The starting design is a 92-residue minibinder that lays a five-stranded sheet and parts of two helices against its target, a reverse transcriptase zinc-binding domain-containing protein from Coniophora puteana. Every structure and binding effect described here is computed, not measured.

Target: MIQISGLPRRQGSLLTQLRMRHIALNAFLHRIKVVEDPRCDHCARGVHESIRHFLFECPAWGRARQEVVRALGRRAESLAYLLNDEKGVKALMCFMNSTGRFRKTYGDIARRKCTA

Starting design: SNEWEFTLDGESLYAMIEPIEDENGRINYLALFILTDKDGNEYPLQMFYSDGRIILFRKSEEDKRRVMSQIRRILRELGLSMKEFLERFANQ

Structure prediction before any mutation:
């Protein structure tokens, strides 16, 4: 007997996608031929919207990124720390929520804005 | 809602299914599946679906095998093709 429920697992699903390196940013979407342009739509730098660009480089998310740096210091530069350490994951999820980059699909992914 | 849980045979399949319109106007689907077995082990699998073509992204072959096995059982139980399943449970 199959049971079907509508459930949100928003934080877990985004984290899993990042760990698998297959999240719906333009670089990935271009690799699977969904979009013809891999470039970031959120800044004027003309670079690919990669995970690295999104998390560490894109100026559109600078304010959200500063909160991660405030919380984690130098560890904010480590993708491995952000994906695997409890404090890193918490800061990463707050970053994801603050950018709103995936809000259309996932809604709010944290109850409140993160504070240091 | 685009997030669902399907429980069948004592195992739970979480599914998040996002419709993605490409530059030609075709609706494709990017789905994240996470199977939880009876012991609580989790097996993640991502699927990209486009016009009958399926691309799977897996951490291991075991993840692919386990998740696809359960998906096939769910499709049989619901009487749906993969396309019908993705269309029905994608975010509206």

The binder's first strand pairs with the target's N-terminal stretch, with backbone hydrogen bonds running from binder Glu3, Glu5 and Thr7 to target Leu7, Ser5 and Gln3. The binder's helices help cover target Ile2 and Ile4. The rest of its sheet faces the target's helices and loops between Ser13 and Glu36, and also reaches target Thr105 and Tyr106. This design is the first running best.

The first variant, Thr7Ile in strand 1, roughly matches the running best in the predictions and is not kept. Binder Thr7 holds target Gln3 through its backbone, which isoleucine could also do. The variant has no reliably modelled pose, however, so we cannot tell whether the bond survives.

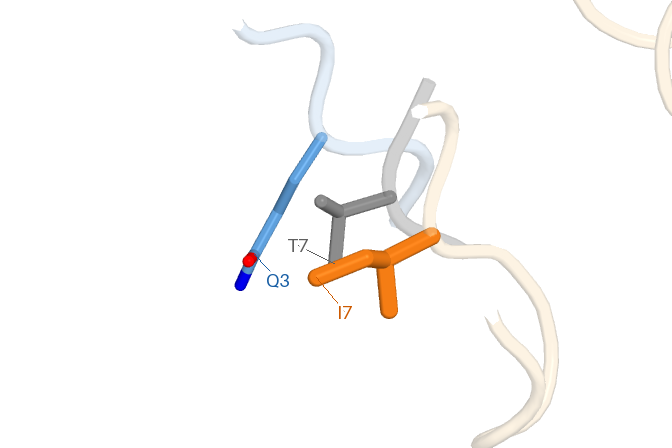
Thr7Ile beside target Gln3, with the old side chain in gray, the new one in orange and the target in blue. Dashes in these pictures mark polar contacts in a single prediction; the discussion ignores those that don't recur across predictions.

As a variant of the running best, Glu5Tyr is a weaker predicted binder. Binder Glu5 pairs with the backbone of target Ser5 and rests against target Leu7. With tyrosine the placement becomes uncertain, perhaps because a rigid ring fits this spot less well than a flexible glutamate.

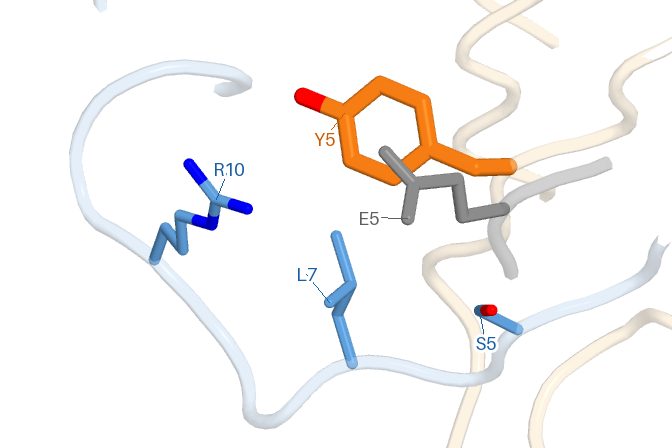
Glu5Tyr with target Ser5, Leu7 and Arg10.

The Ser50Glu mutation in strand 4 reduces predicted affinity. Binder Ser50 makes no lasting contact with the target, and the variant cannot be placed with confidence, so contacts do not explain the loss.

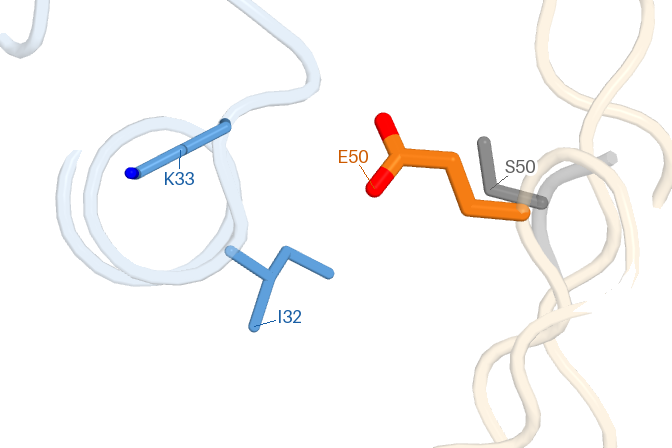
Ser50Glu, laid onto the earlier design's pose, with target Ile32 and Lys33.

Leu30Trp, in strand 3, is predicted to outperform the running best and replaces it. Leucine touches only target Phe28, whereas tryptophan keeps that contact, reaches target His22 and hydrogen-bonds to target Gln17. An indole offers both a broad aromatic face and an NH donor, which probably suits this mix of rings and polar groups. Nearby, binder Pro44 now meets target Met20, while binder Gln46 stops packing against target His22.

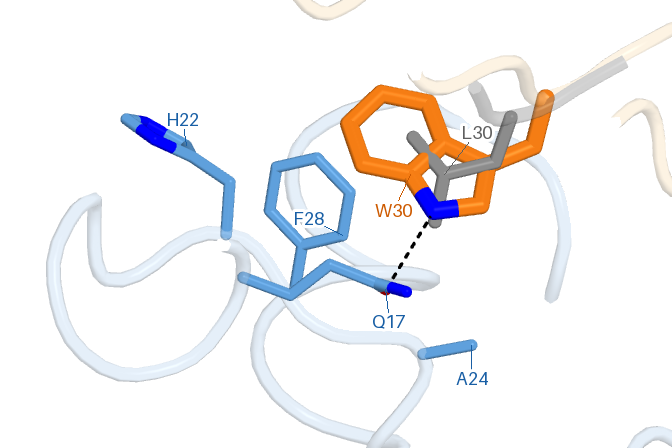
Leu30Trp with target Gln17, His22, Ala24 and Phe28.

Leu32Phe, two positions along the same strand, makes a far weaker binder in the model. Binder Leu32 sits against Ser13 and Thr16 of a target helix, and phenylalanine leaves no dependable pose. A plausible reading is that the space between sheet and helix is too tight here for a ring.

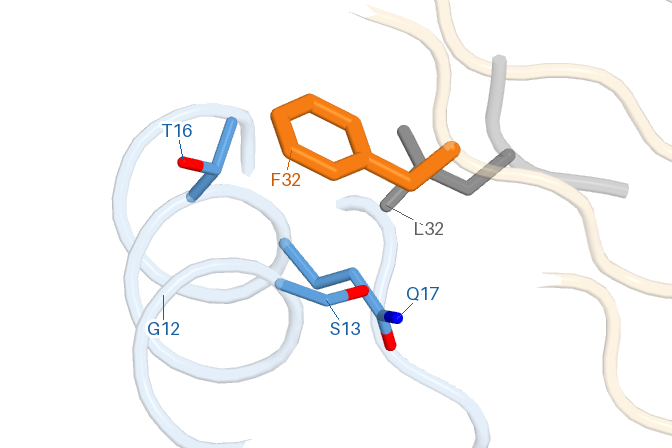
Leu32Phe with target Gly12, Ser13, Thr16 and Gln17.

The Ser1Thr mutation enhances computed affinity and joins Leu30Trp in the running best. Serine at the binder's N-terminus has no regular partner, while threonine just grazes target Gly6. Its branched side chain may help order the entry to strand 1, but so faint a contact explains little.

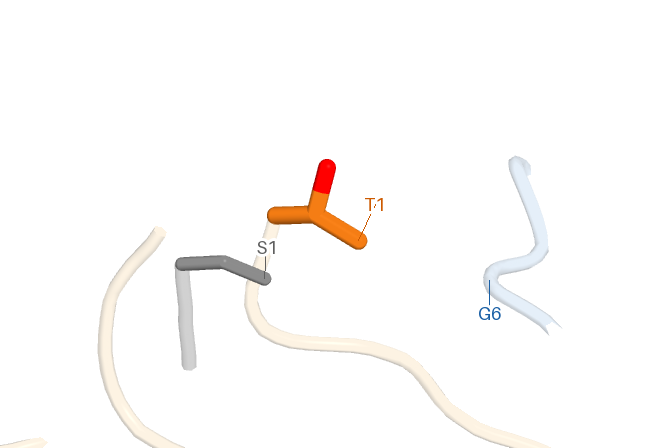
Ser1Thr with target Gly6.

Phe48Tyr, in strand 4, is predicted to underperform the running best. Either ring lies against target Ile32 and Val34, a nonpolar patch that probably has little use for an added hydroxyl. Binder Phe57 gains a contact with target Ile32, but binder Asp22 loses target Val34, and binder Glu3 no longer packs against target Leu7 and Pro8.

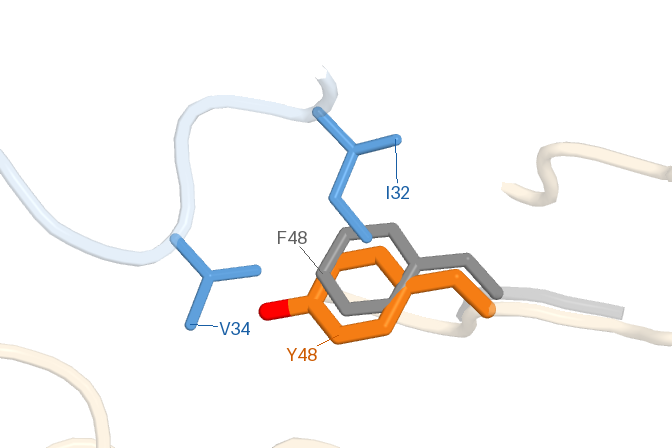
Phe48Tyr with target Ile32 and Val34.

The Gln46Leu variant, also in strand 4, is expected to bind far more weakly. Binder Gln46 leans on target Met20 and hydrogen-bonds to the backbone of target His22. Leucine cannot make that bond, and the variant's pose is uncertain, which suggests that the amide helps locate the sheet.

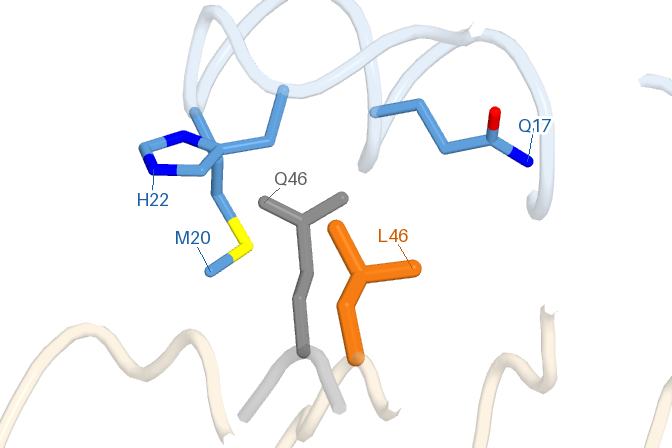
Gln46Leu with target Gln17, Met20 and His22.

The Trp4Phe mutation in strand 1 lowers modelled affinity. Binder Trp4 spans target Ile4, Ser5 and Gly6, whereas the smaller phenylalanine finds no consistent contact. Binder Glu3 also loses its backbone bond to target Leu7, and new contacts, including a salt bridge from binder Glu5 to target Arg9, do not compensate. The larger ring appears to support the strand pairing.

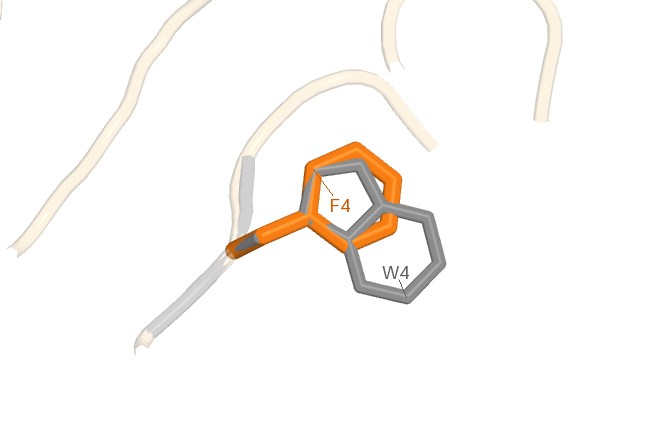
Trp4Phe, with the old binder laid onto the new pose.

Asn2Met falls behind the running best in the predictions. In the binder's N-terminal loop, Asn2 brushes target Arg10 and Thr105, and methionine keeps neither contact. A polar residue may suit those neighbours better, though such light contacts are thin evidence.

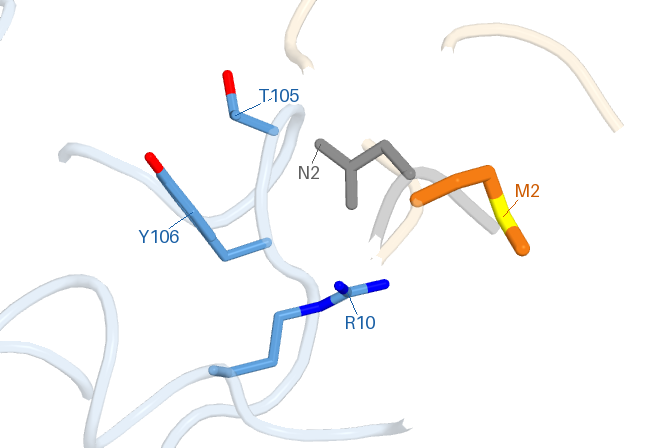
Asn2Met with target Arg10, Thr105 and Tyr106.

As a variant of the running best, Glu5Ser is a far weaker predicted binder. Serine could in principle keep the backbone bond to target Ser5, but it offers target Leu7 little surface, and no trustworthy pose emerges. Since both a larger and a smaller replacement lose ground, glutamate's particular shape or charge probably matters.

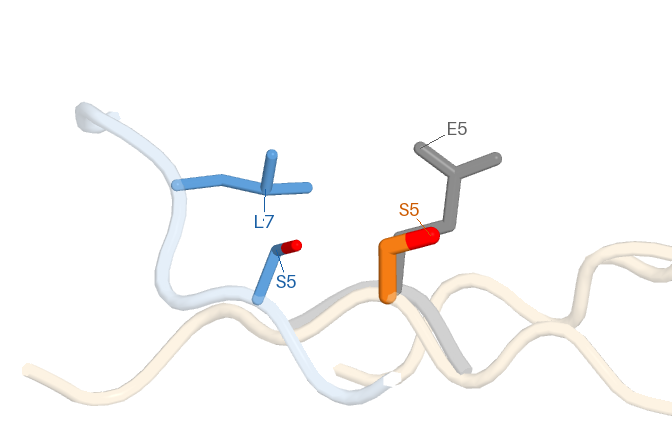
Glu5Ser with target Ser5 and Leu7.

Thr7Ile, now tried on the design carrying Ser1Thr+Leu30Trp, is about neutral for predicted affinity and again is not kept. This time the backbone bond to target Gln3 is visibly retained, consistent with a position that works mainly through its main chain. Elsewhere, gains such as binder Ile20 meeting target Val34 may offset contacts lost by binder Glu3.

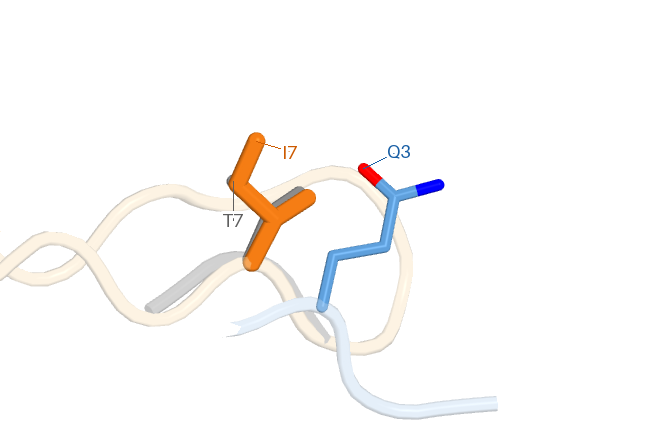
Thr7Ile with target Gln3.

Trp30Leu, which restores the original residue, is predicted to underperform the running best by a wide margin. Leucine retains target Phe28 but gives up the hydrogen bond to target Gln17 and the contact with target His22. Other contacts shift too, yet changes in both directions now favor tryptophan, strengthening the inference that its extra reach matters.

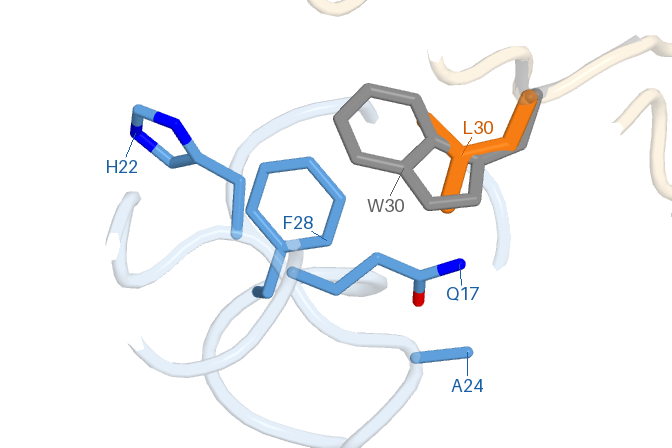
Trp30Leu with target Gln17, His22, Ala24 and Phe28.

Met16Ala, in strand 2, gives a stronger predicted binder and becomes the running best. Methionine presses against target Tyr106, while alanine only skims it and target Ser13. Binder Ile20 gains a contact with target Leu29, and binder Glu18 loses its hydrogen bond to target Thr105. Removing bulk may let the sheet settle more comfortably, although the contacts alone do not establish this.

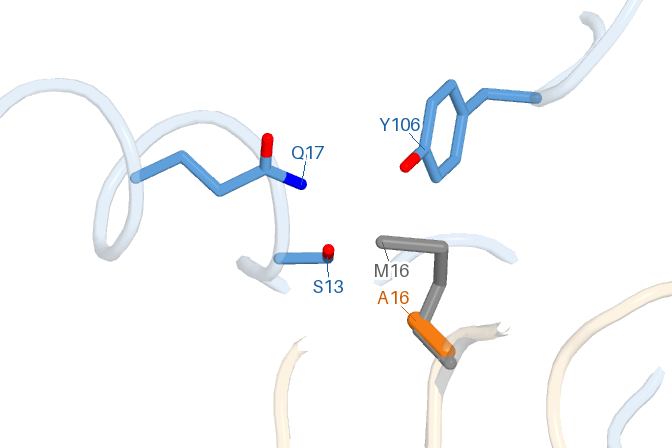
Met16Ala with target Ser13, Gln17 and Tyr106.

The Glu23Arg mutation, in a binder loop, leaves computed affinity about the same and is not carried forward. Glutamate touches target Val35 and Glu36 and bonds to the latter's backbone, at the price of bringing like charges together. Arginine forms a salt bridge with target Glu36 but loses the backbone bond and the Val35 contact, so the effects may cancel.

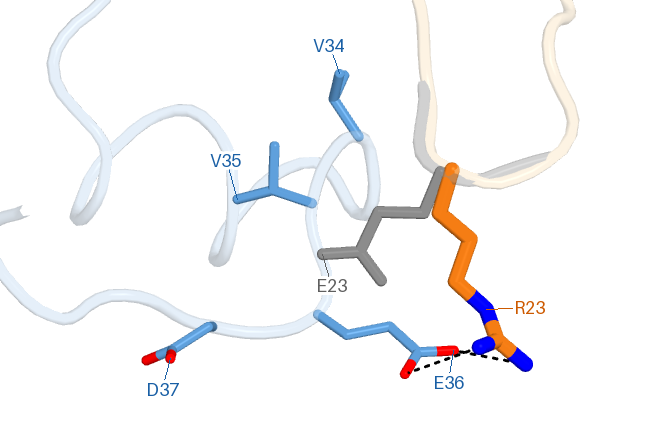
Glu23Arg with target Val34, Val35, Glu36 and Asp37.

Glu18Leu, in strand 2, falls far below the running best in the predictions. Binder Glu18 still rests on target Thr105, whereas leucine makes only glancing contact with it and target Tyr106. Binder Ile20 also loses target Leu29. The hydrogen bond to Thr105 is already absent before this mutation, so poorer packing or the loss of a charged group is a likelier cause.

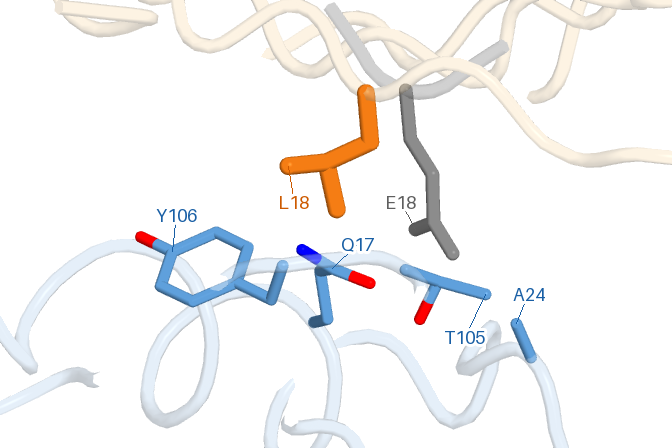
Glu18Leu with target Gln17, Ala24, Thr105 and Tyr106.

The best design overall is Ser1Thr+Met16Ala+Leu30Trp. It is predicted to be far better than the start, and its interface is modelled with confidence.

Final design: TNEWEFTLDGESLYAAIEPIEDENGRINYWALFILTDKDGNEYPLQMFYSDGRIILFRKSEEDKRRVMSQIRRILRELGLSMKEFLERFANQ

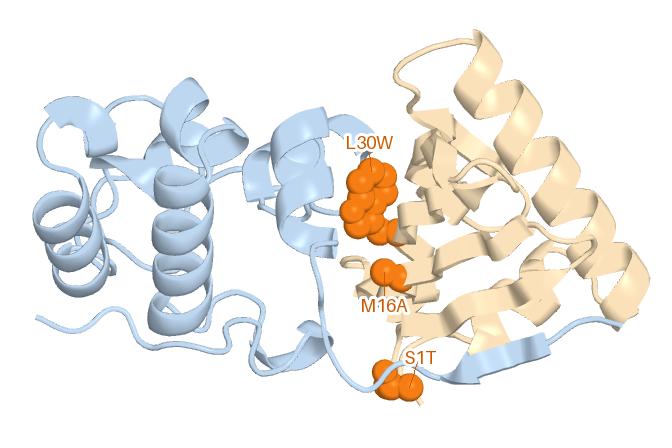
The final complex, with the target in pale blue, the binder in pale orange and the side chains that differ from the start as orange spheres.

For this target, the predictions favor a binder that pairs its first strand with target Gln3 to Leu7, with a broad tryptophan at binder position 4 and glutamate at 5. Position 7 accepts threonine or isoleucine. Asparagine is preferred to methionine at 2, and threonine to serine at 1, where it bonds to the backbone of target Leu7 in the final model. Binder Phe6, Leu8, Ile74, Leu78 and Phe89 give target Ile2 and Ile4 a hydrophobic cover, though no variant tests them.

Across the binder's sheet, the predictions favor side chains that both pack and hydrogen-bond near target His22, namely tryptophan at 30 and glutamine at 46. They also favor leucine at 32, phenylalanine at 48, a small alanine at 16 and glutamate at 18, while either glutamate or arginine serves in the loop at 23. The changes to avoid are shrinking the tryptophans, replacing Gln46 or Glu18 with leucine, and adding a ring at 32, a hydroxyl at 48 or a glutamate at 50.